The binder covered a patch of short strands, loops and a small helical turn on a DNA modification methylase from Microbacterium, or possibly one domain of it. Acidic side chains surrounded exposed leucines and a proline there. All structures and outcomes below were computed, so statements about binding describe a modelled interface and were never checked by experiment.

Target: MLAAGALGTAVLLGASGCALISTQATTIQYSPSDGITVSAESGPVQIRNVLIVANEDGSAGNLLGAFVNSTDDNHTVSMEFGEPGSGISETVRVPANTVISLGVDGEEPILLEGIEMLPGSDVPASFQSGDGETILTDVPVLDGEQDYLAPFVPES

Starting binder: QKYKKLINEYMKKGGDFEKLMEFMFDFAEKEGLPELKEYFEQNPGMSQNRMLQKMKYYMKRLYEKYKDDPNFDEKFEKKMKEFMRKMMAR

A model of the two together, with the target as the first chain:
Amino acid sequence: MLAAGALGTAVLLGASGCALISTQATTIQYSPSDGITVSAESGPVQIRNVLIVANEDGSAGNLLGAFVNSTDDNHTVSMEFGEPGSGISETVRVPANTVISLGVDGEEPILLEGIEMLPGSDVPASFQSGDGETILTDVPVLDGEQDYLAPFVPES
Amino acid sequence: QKYKKLINEYMKKGGDFEKLMEFMFDFAEKEGLPELKEYFEQNPGMSQNRMLQKMKYYMKRLYEKYKDDPNFDEKFEKKMKEFMRKMMAR
Repeated sequence: MLAAGALGTAVLLGASGCALISTQATTIQYSPSDGITVSAESGPVQIRNVLIVANEDGSAGNLLGAFVNSTDDNHTVSMEFGEPGSGISETVRVPANTVISLGVDGEEPILLEGIEMLPGSDVPASFQSGDGETILTDVPVLDGEQDYLAPFVPES
Repeated sequence: QKYKKLINEYMKKGGDFEKLMEFMFDFAEKEGLPELKEYFEQNPGMSQNRMLQKMKYYMKRLYEKYKDDPNFDEKFEKKMKEFMRKMMAR
């Protein structure tokens, strides 16, 4: 009546090893898939992990993302959020050989207001730097229910 | 909002995410919102958090669609609790 328990334990130990590989594995993302990456055609500044953390009614949201300038020139990223021509315009200055990570290491997220940003929806946006193309993409909007996002919920 | 609480409860208790997706796709399709499954097909590679929040967003749309149906909230709650009971018993 006791033989089944011993086999189960041994299998679990093997599975634990696989789980550790899985958390760092090529197919499992360390929650960086919450945001989107903008096509490199947008310019010399790489734009990664872009997302908006919004309040419950969608009236305000904080923009997060990483802006990577591996060039020897200063660049500014131009962005518009909402419907083209009628949205909110924002810029991020990214000095030569610098990474700006909004919401990290003293970099404040960018507060957005005046467009609808309901959690779970997408916000149309555009991105451009240098001589790059203006890239149109949708930015995901998330709430702060995850502990790592909760600090970025704007005050409602 | 009971649907947010039920979904969060399921995930907090270690529920099978893939089974939750199957349940939610089936429920939304039957209630006239097949766009949920279509969105996931068009947007592969979303994090689990992003997928969960999209599911909750589509539930909000369903509740708006059926705001004049007094039985809709009970229908979802009943089906979701039955799903959770089957999955958590494993």

The 90-residue helical minibinder met this surface mainly through helix 4 and the loop before it, with further contacts from helices 1 and 3. Each mutant was compared with its parent, the best design up to that point. Mutations always refer to the binder.

## Mutant 1

The first mutant combined p.Asn8Asp and p.Met88Ile. Asn8, in helix 1, had hydrogen-bonded to target Glu145, while Met88, in helix 5, had no steady contact with the target. What the pair did, basically, was boost predicted binding, and this mutant became the parent. The binder shifted, and neither new residue held a steady contact. The hydrogen bond was apparently dispensable, but the contacts did not explain the gain.

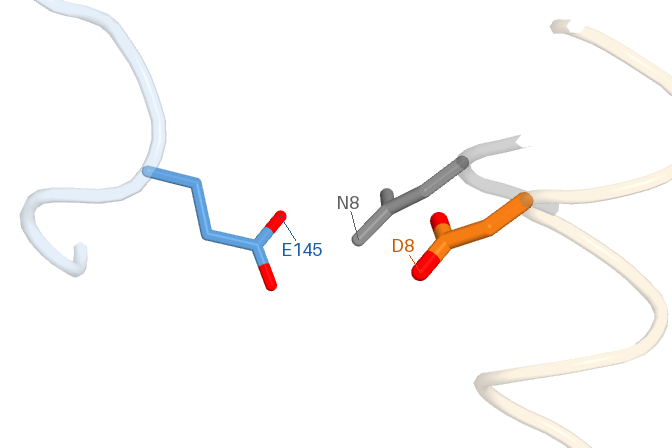
Position 8 with p.Asn8Asp and target Glu145, showing the old side chain in gray, the new one in orange and the target in blue. In every panel, a dashed line is a polar contact in that particular model; a bond that most other predictions lack is treated as absent in the text.

## Mutant 2

Both p.Tyr57Ser and p.Lys60Ile lay in helix 4. Tyr57 had packed against target Leu118, Gly120 and Ser121, and Lys60 had grazed Leu118. In silico, affinity fell far below the parent's. No reliable binding mode emerged. Serine probably left bare the surface that the ring had covered, although the change at position 60 may have contributed.

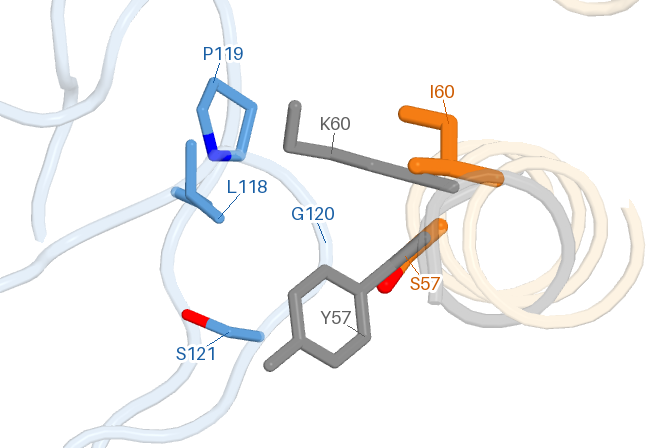
The mutations p.Tyr57Ser and p.Lys60Ile beside target Leu118 through Ser121.

## Mutant 3

Next came p.Lys54Leu with p.Tyr57Phe. Lys54, on the same face of helix 4 as Tyr57, had formed a salt bridge with target Asp122 and a hydrogen bond to the Gly120 backbone. Predicted affinity turned out much lower, and the binder could not be placed with confidence. Leucine can make neither polar interaction, a plausible cause. Phenylalanine kept the ring, but any cost of losing the hydroxyl could not be separated out.

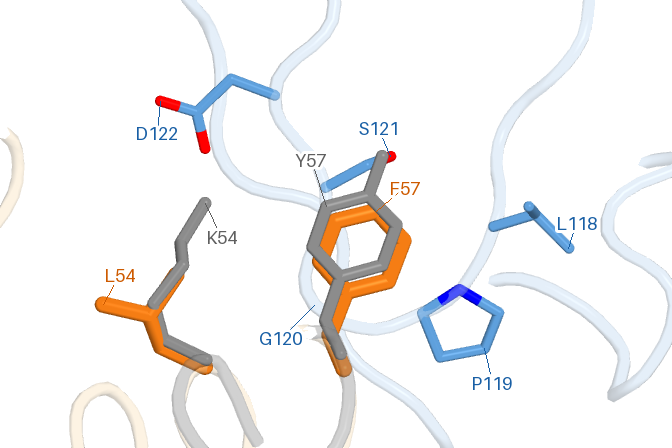
The mutations p.Lys54Leu and p.Tyr57Phe, overlaid on the parent's pose, with target Leu118 through Asp122.

## Mutant 4

This mutant carried p.Gly45Asp and p.Arg50Val. Gly45, in the loop, had brushed target Ser33, and Arg50, in helix 4, had lain against Pro140 and Leu142. Together they sharply reduced predicted binding. The model found no dependable pose. Valine lacks arginine's reach and charge, and the aspartate added negative charge near an acidic surface, so either could have been responsible.

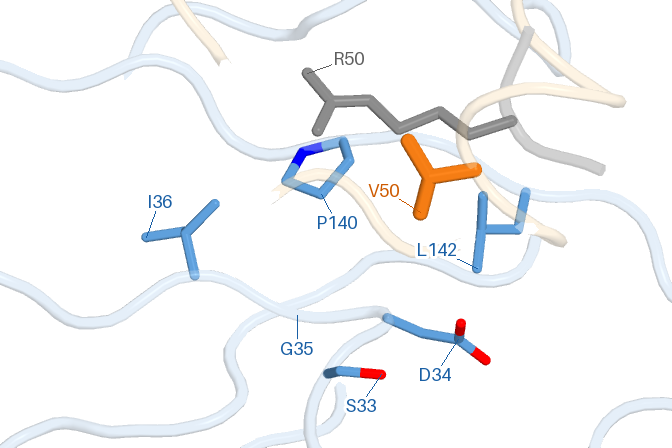
The mutation p.Arg50Val with target Ser33, Asp34, Pro140 and Leu142.

## Mutant 5

Here p.Lys4His accompanied p.Arg50Tyr. Lys4, in helix 1, had only lightly touched target Glu56, whereas Arg50 had rested on Pro140 and Leu142. Computed affinity declined steeply relative to the parent. The placement was uncertain. Both mutations removed positive charge, and a rigid ring may have fitted poorly where a flexible chain had lain.

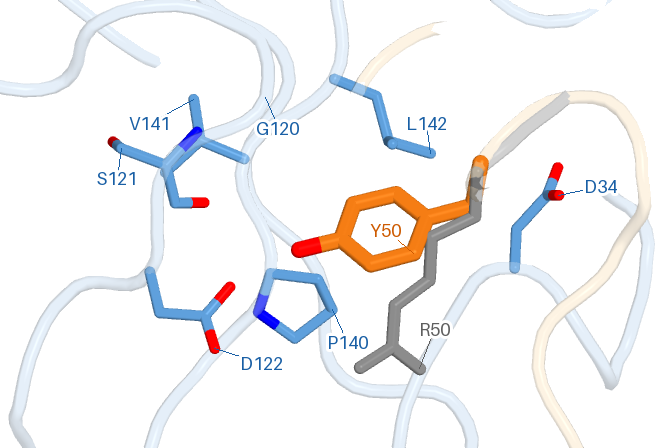
The mutation p.Arg50Tyr, superimposed on the parent's pose, near target Asp34, Asp122, Pro140 and Leu142.

## Mutant 6

Pairing p.Arg50Tyr with p.Tyr57Val altered the residues covering target Pro140 and Leu142 and the stretch around Gly120. Modelled affinity came out far lower, with no convincing pose. Two packing sites had probably been disturbed at once, leaving their separate costs unknown.

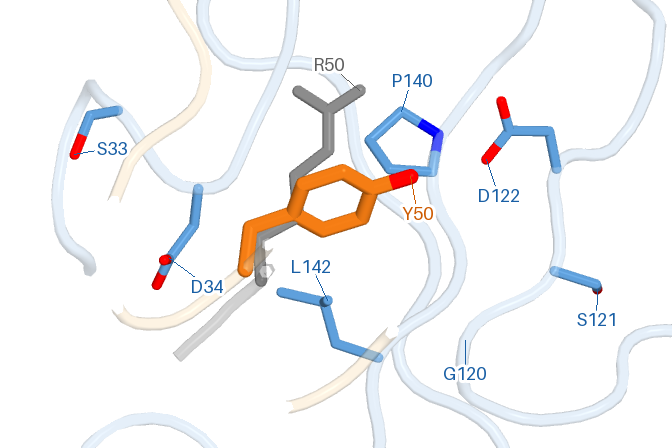
The mutation p.Arg50Tyr, placed on the parent's pose, among target Ser33, Asp34, Asp122, Pro140 and Leu142.

## Mutant 7

The single mutation p.Met59Ile changed a helix 4 residue that had no steady target contact. Its effect was to reduce predicted binding, and the parent was kept. Ile59 made no lasting contact either, but the pose moved. The branched side chain might have altered the binder's internal packing, though the contacts offered no explanation.

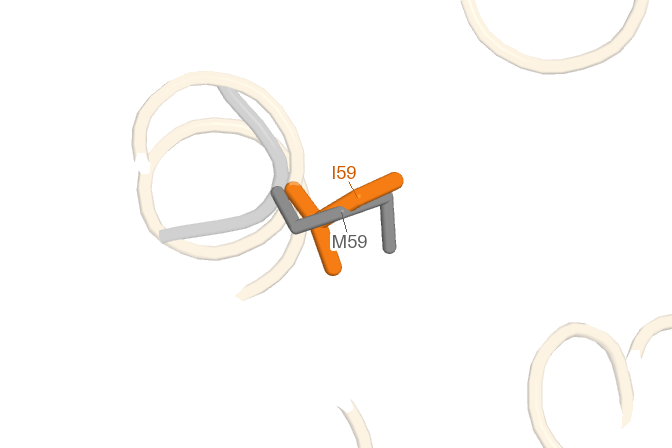
The mutation p.Met59Ile, with the old binder laid onto the new pose and no target residue near enough to draw.

## Mutant 8

The mutations p.Ser47Asp and p.Asn49Arg spanned the entry to helix 4. Ser47 had nestled against target Ser33 and Asp34, with a backbone-to-backbone hydrogen bond to the former and a hydrogen bond to the latter. Asn49 had packed on Gln146. In silico, affinity dropped well below the parent's, and no pose was trustworthy. Asp47 would likely repel Asp34, and arginine may have been too bulky for position 49.

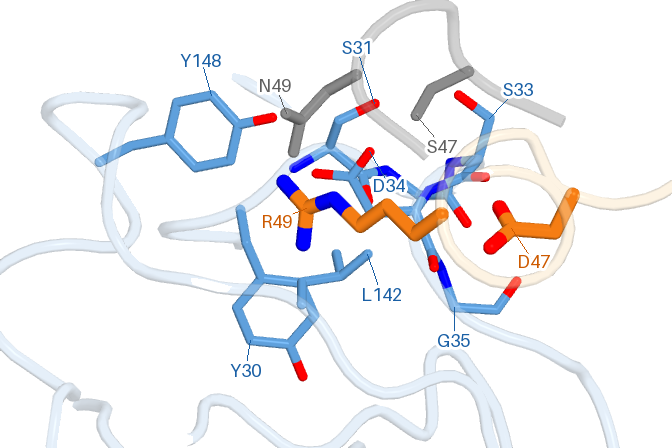
The mutations p.Ser47Asp and p.Asn49Arg, overlaid on the parent's pose, with target Ser33, Asp34, Leu142 and Tyr148.

## Mutant 9

On its own, p.Asn49Leu replaced the amide that had lain against target Gln146. Predicted affinity turned out much weaker. The complex could not be modelled confidently. Since leucine is only a little larger, the result suggested that asparagine's polarity or exact shape mattered.

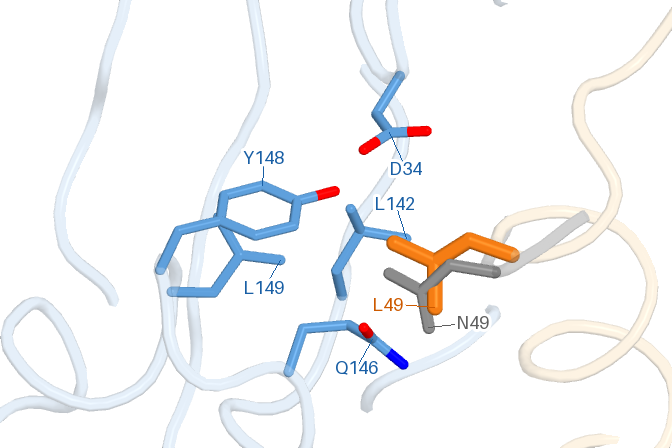
The mutation p.Asn49Leu beside target Asp34, Leu142, Gln146 and Tyr148.

## Mutant 10

With p.Ser47Gly, the loop lost the side chain that had sat against target Ser33 and Asp34. This alone cut predicted binding severely. No well-defined pose remained. Glycine has no hydroxyl to offer Asp34 and makes the backbone more flexible, and both effects probably loosened the loop's hold.

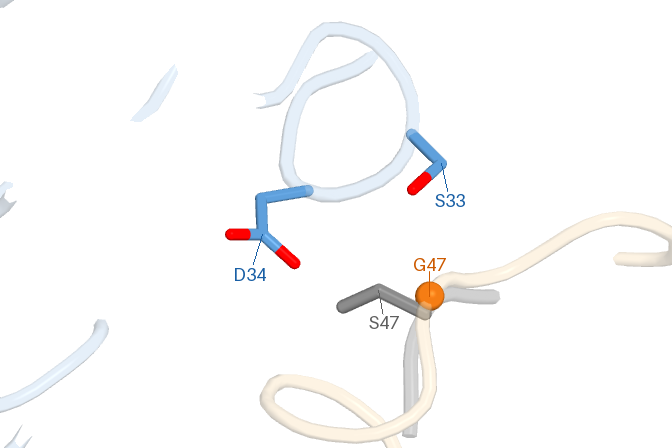
The mutation p.Ser47Gly with target Ser33 and Asp34.

## Mutant 11

This mutant joined p.Lys54Leu to p.Lys60Val, replacing the lysine bonded to target Gly120 and Asp122 and the one skimming Leu118. Computed affinity was far below the parent's, and the binder's position was unresolved. Both mutants carrying Leu54 had now fared alike, which pointed to the lost salt bridge and hydrogen bond without isolating them.

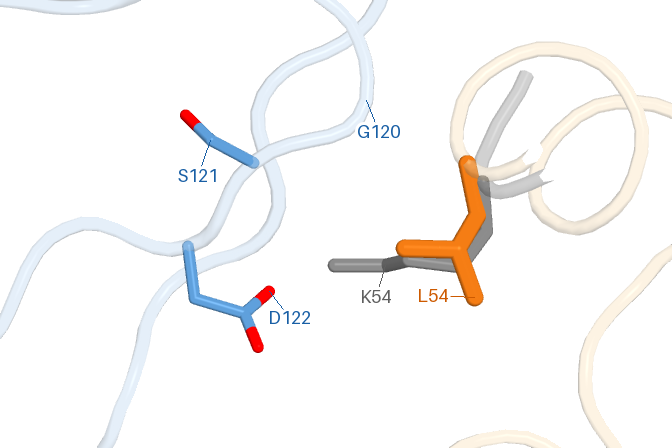
The mutation p.Lys54Leu facing target Gly120, Ser121 and Asp122.

## Mutant 12

Two conservative mutations, p.Lys4Arg and p.Ser47Thr, altered the faint contact with target Glu56 and the loop's attachment to Ser33 and Asp34. Predicted affinity proved much lower. In a shifted pose, Arg4 formed a salt bridge with target Asp143. Thr47 still hydrogen-bonded to Asp34 but lost its packing and the backbone bond to Ser33. Binder Asn49 and Arg50 gained contacts with Asp34, while Arg50 left Leu142. Threonine's extra methyl may have spoiled a close fit, and the new contacts evidently did not compensate.

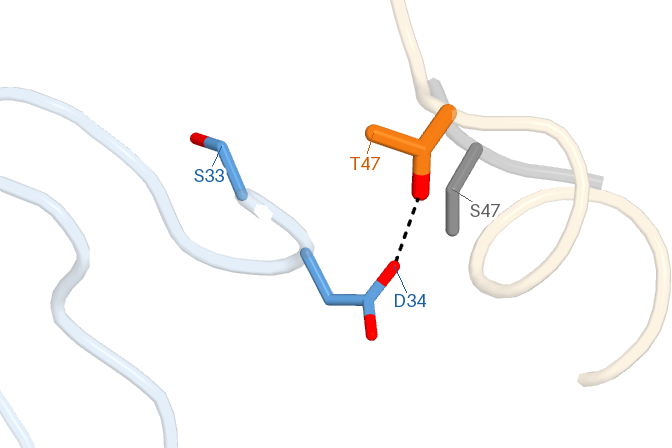
The mutation p.Ser47Thr next to target Ser33 and Asp34.

## Mutant 13

Here p.Gln53Asn came with p.Asp73Glu. Gln53, in helix 4, had packed on target Leu142 and Asp143 and hydrogen-bonded to both the backbone and side chain of Asp143. Asp73, in helix 5, had no steady target contact. The pair raised predicted binding and gave a new parent.

Asn53 kept the Leu142 packing and the backbone bond, and Glu73 stayed clear of the target. As the pose shifted, Lys4 gained a salt bridge with target Glu56, Asp8 packed on Glu145 and Arg50 on Asp34. Binder Tyr39 lost its packing on Asp122, and Ser47 its backbone bond to Ser33. The shorter amide may have let the binder settle differently, but neither mutation was tested alone.

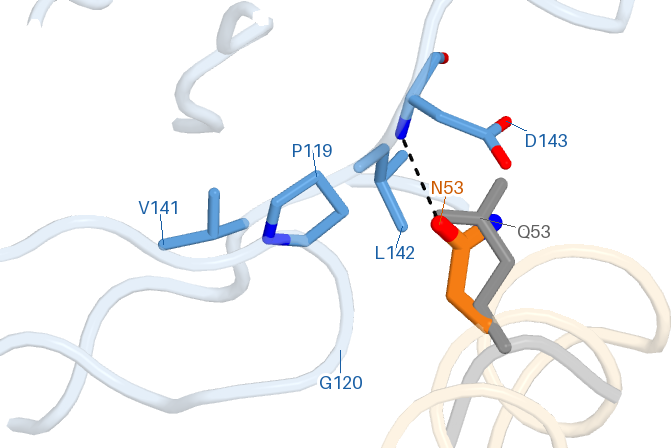
The mutation p.Gln53Asn with target Val141, Leu142 and Asp143.

## Mutant 14

The new parent received p.Arg50Tyr and p.Tyr57Met. Arg50 had been packing on target Asp34 and Pro140, and Tyr57 on Leu118, Gly120 and Ser121. In silico, affinity declined drastically, leaving no credible pose. Tyrosine at position 50 had now done poorly with each accompanying mutation, and methionine probably could not reproduce the flat ring at position 57.

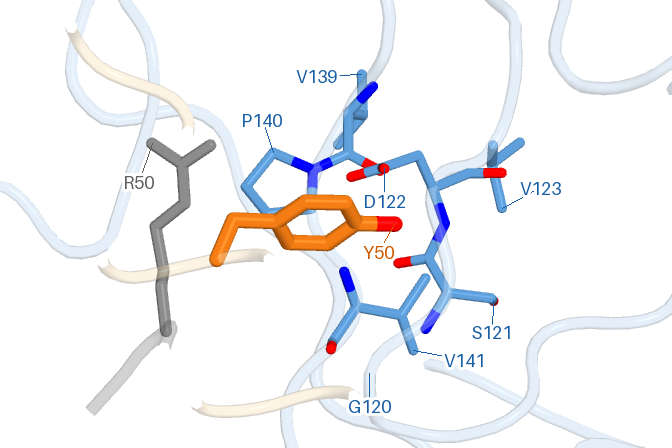
The mutation p.Arg50Tyr, laid onto the parent's pose, near target Gly120, Asp122, Pro140 and Val141.

## Mutant 15

The mutation p.Met59Ile was tried again, now alongside Asn53 and Glu73, with Met59 still lacking steady target contact. Predicted affinity turned out higher, and the mutation was kept. Ile59 itself stayed off the interface, while Tyr39 regained its packing on target Asp122 and Asp8 stopped packing on Glu145. The reversal from mutant 7 suggested an indirect effect that depended on the rest of the binder.

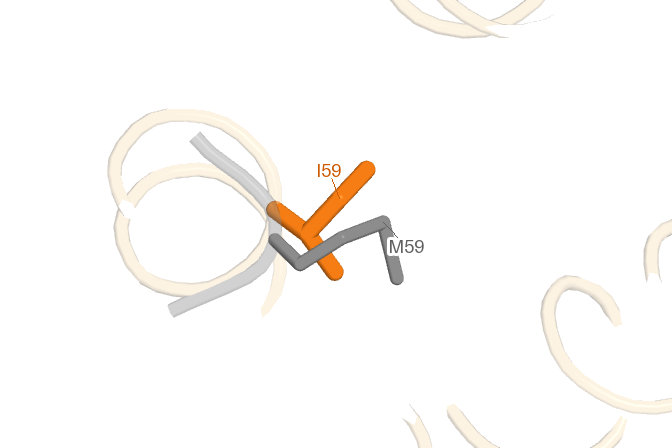
The mutation p.Met59Ile, with no target residue close enough to be shown.

## The resulting design

Mutant 15 was the best overall, carrying p.Asn8Asp, p.Gln53Asn, p.Met59Ile, p.Asp73Glu and p.Met88Ile. Its predicted binding was far better than the starting binder's, and its interface was modelled with confidence.

Final binder: QKYKKLIDEYMKKGGDFEKLMEFMFDFAEKEGLPELKEYFEQNPGMSQNRMLNKMKYYIKRLYEKYKDDPNFEEKFEKKMKEFMRKMIAR

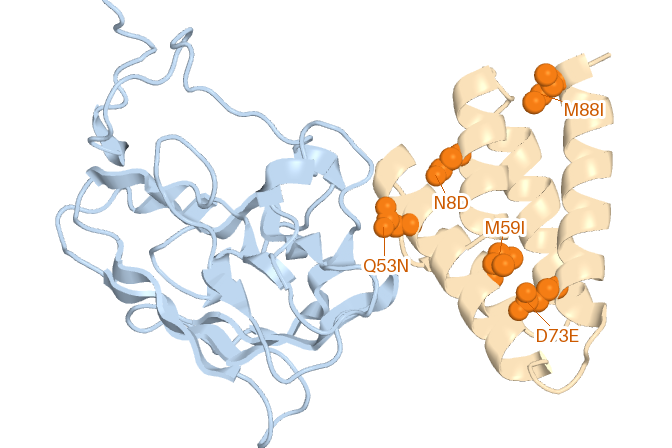
The final complex, with the target in pale blue, the binder in pale orange and side chains that differ from the start as orange spheres.

## What the predictions favored

The predictions favored small polar residues at the entry to helix 4: Ser47 against target Ser33 and Asp34, and Asn49 against Gln146. Single mutations supported both. Along the helix they favored long, basic Arg50 over Pro140 and Leu142, a short amide at position 53 bonding to the Asp143 backbone, Lys54 reaching Gly120 and Asp122, and aromatic Tyr57 over Leu118, Gly120 and Ser121. That evidence came from paired mutations and was less certain.

Around this core, binder Tyr39 engaged target Asp122, Lys60 packed on Leu118, and Lys4 and Lys56 formed salt bridges with Glu56 and Asp143, respectively. Asp8 remained close to the like-charged Glu145, so its retention was no evidence that an acid suited that spot.

The predictions argued against trading basic residues for hydrophobic ones on this acidic surface, replacing Tyr57 with a nonaromatic residue, putting leucine at position 49, or changing Ser47. They favored keeping that core chemistry and judging mutations outside the interface afresh in each parent.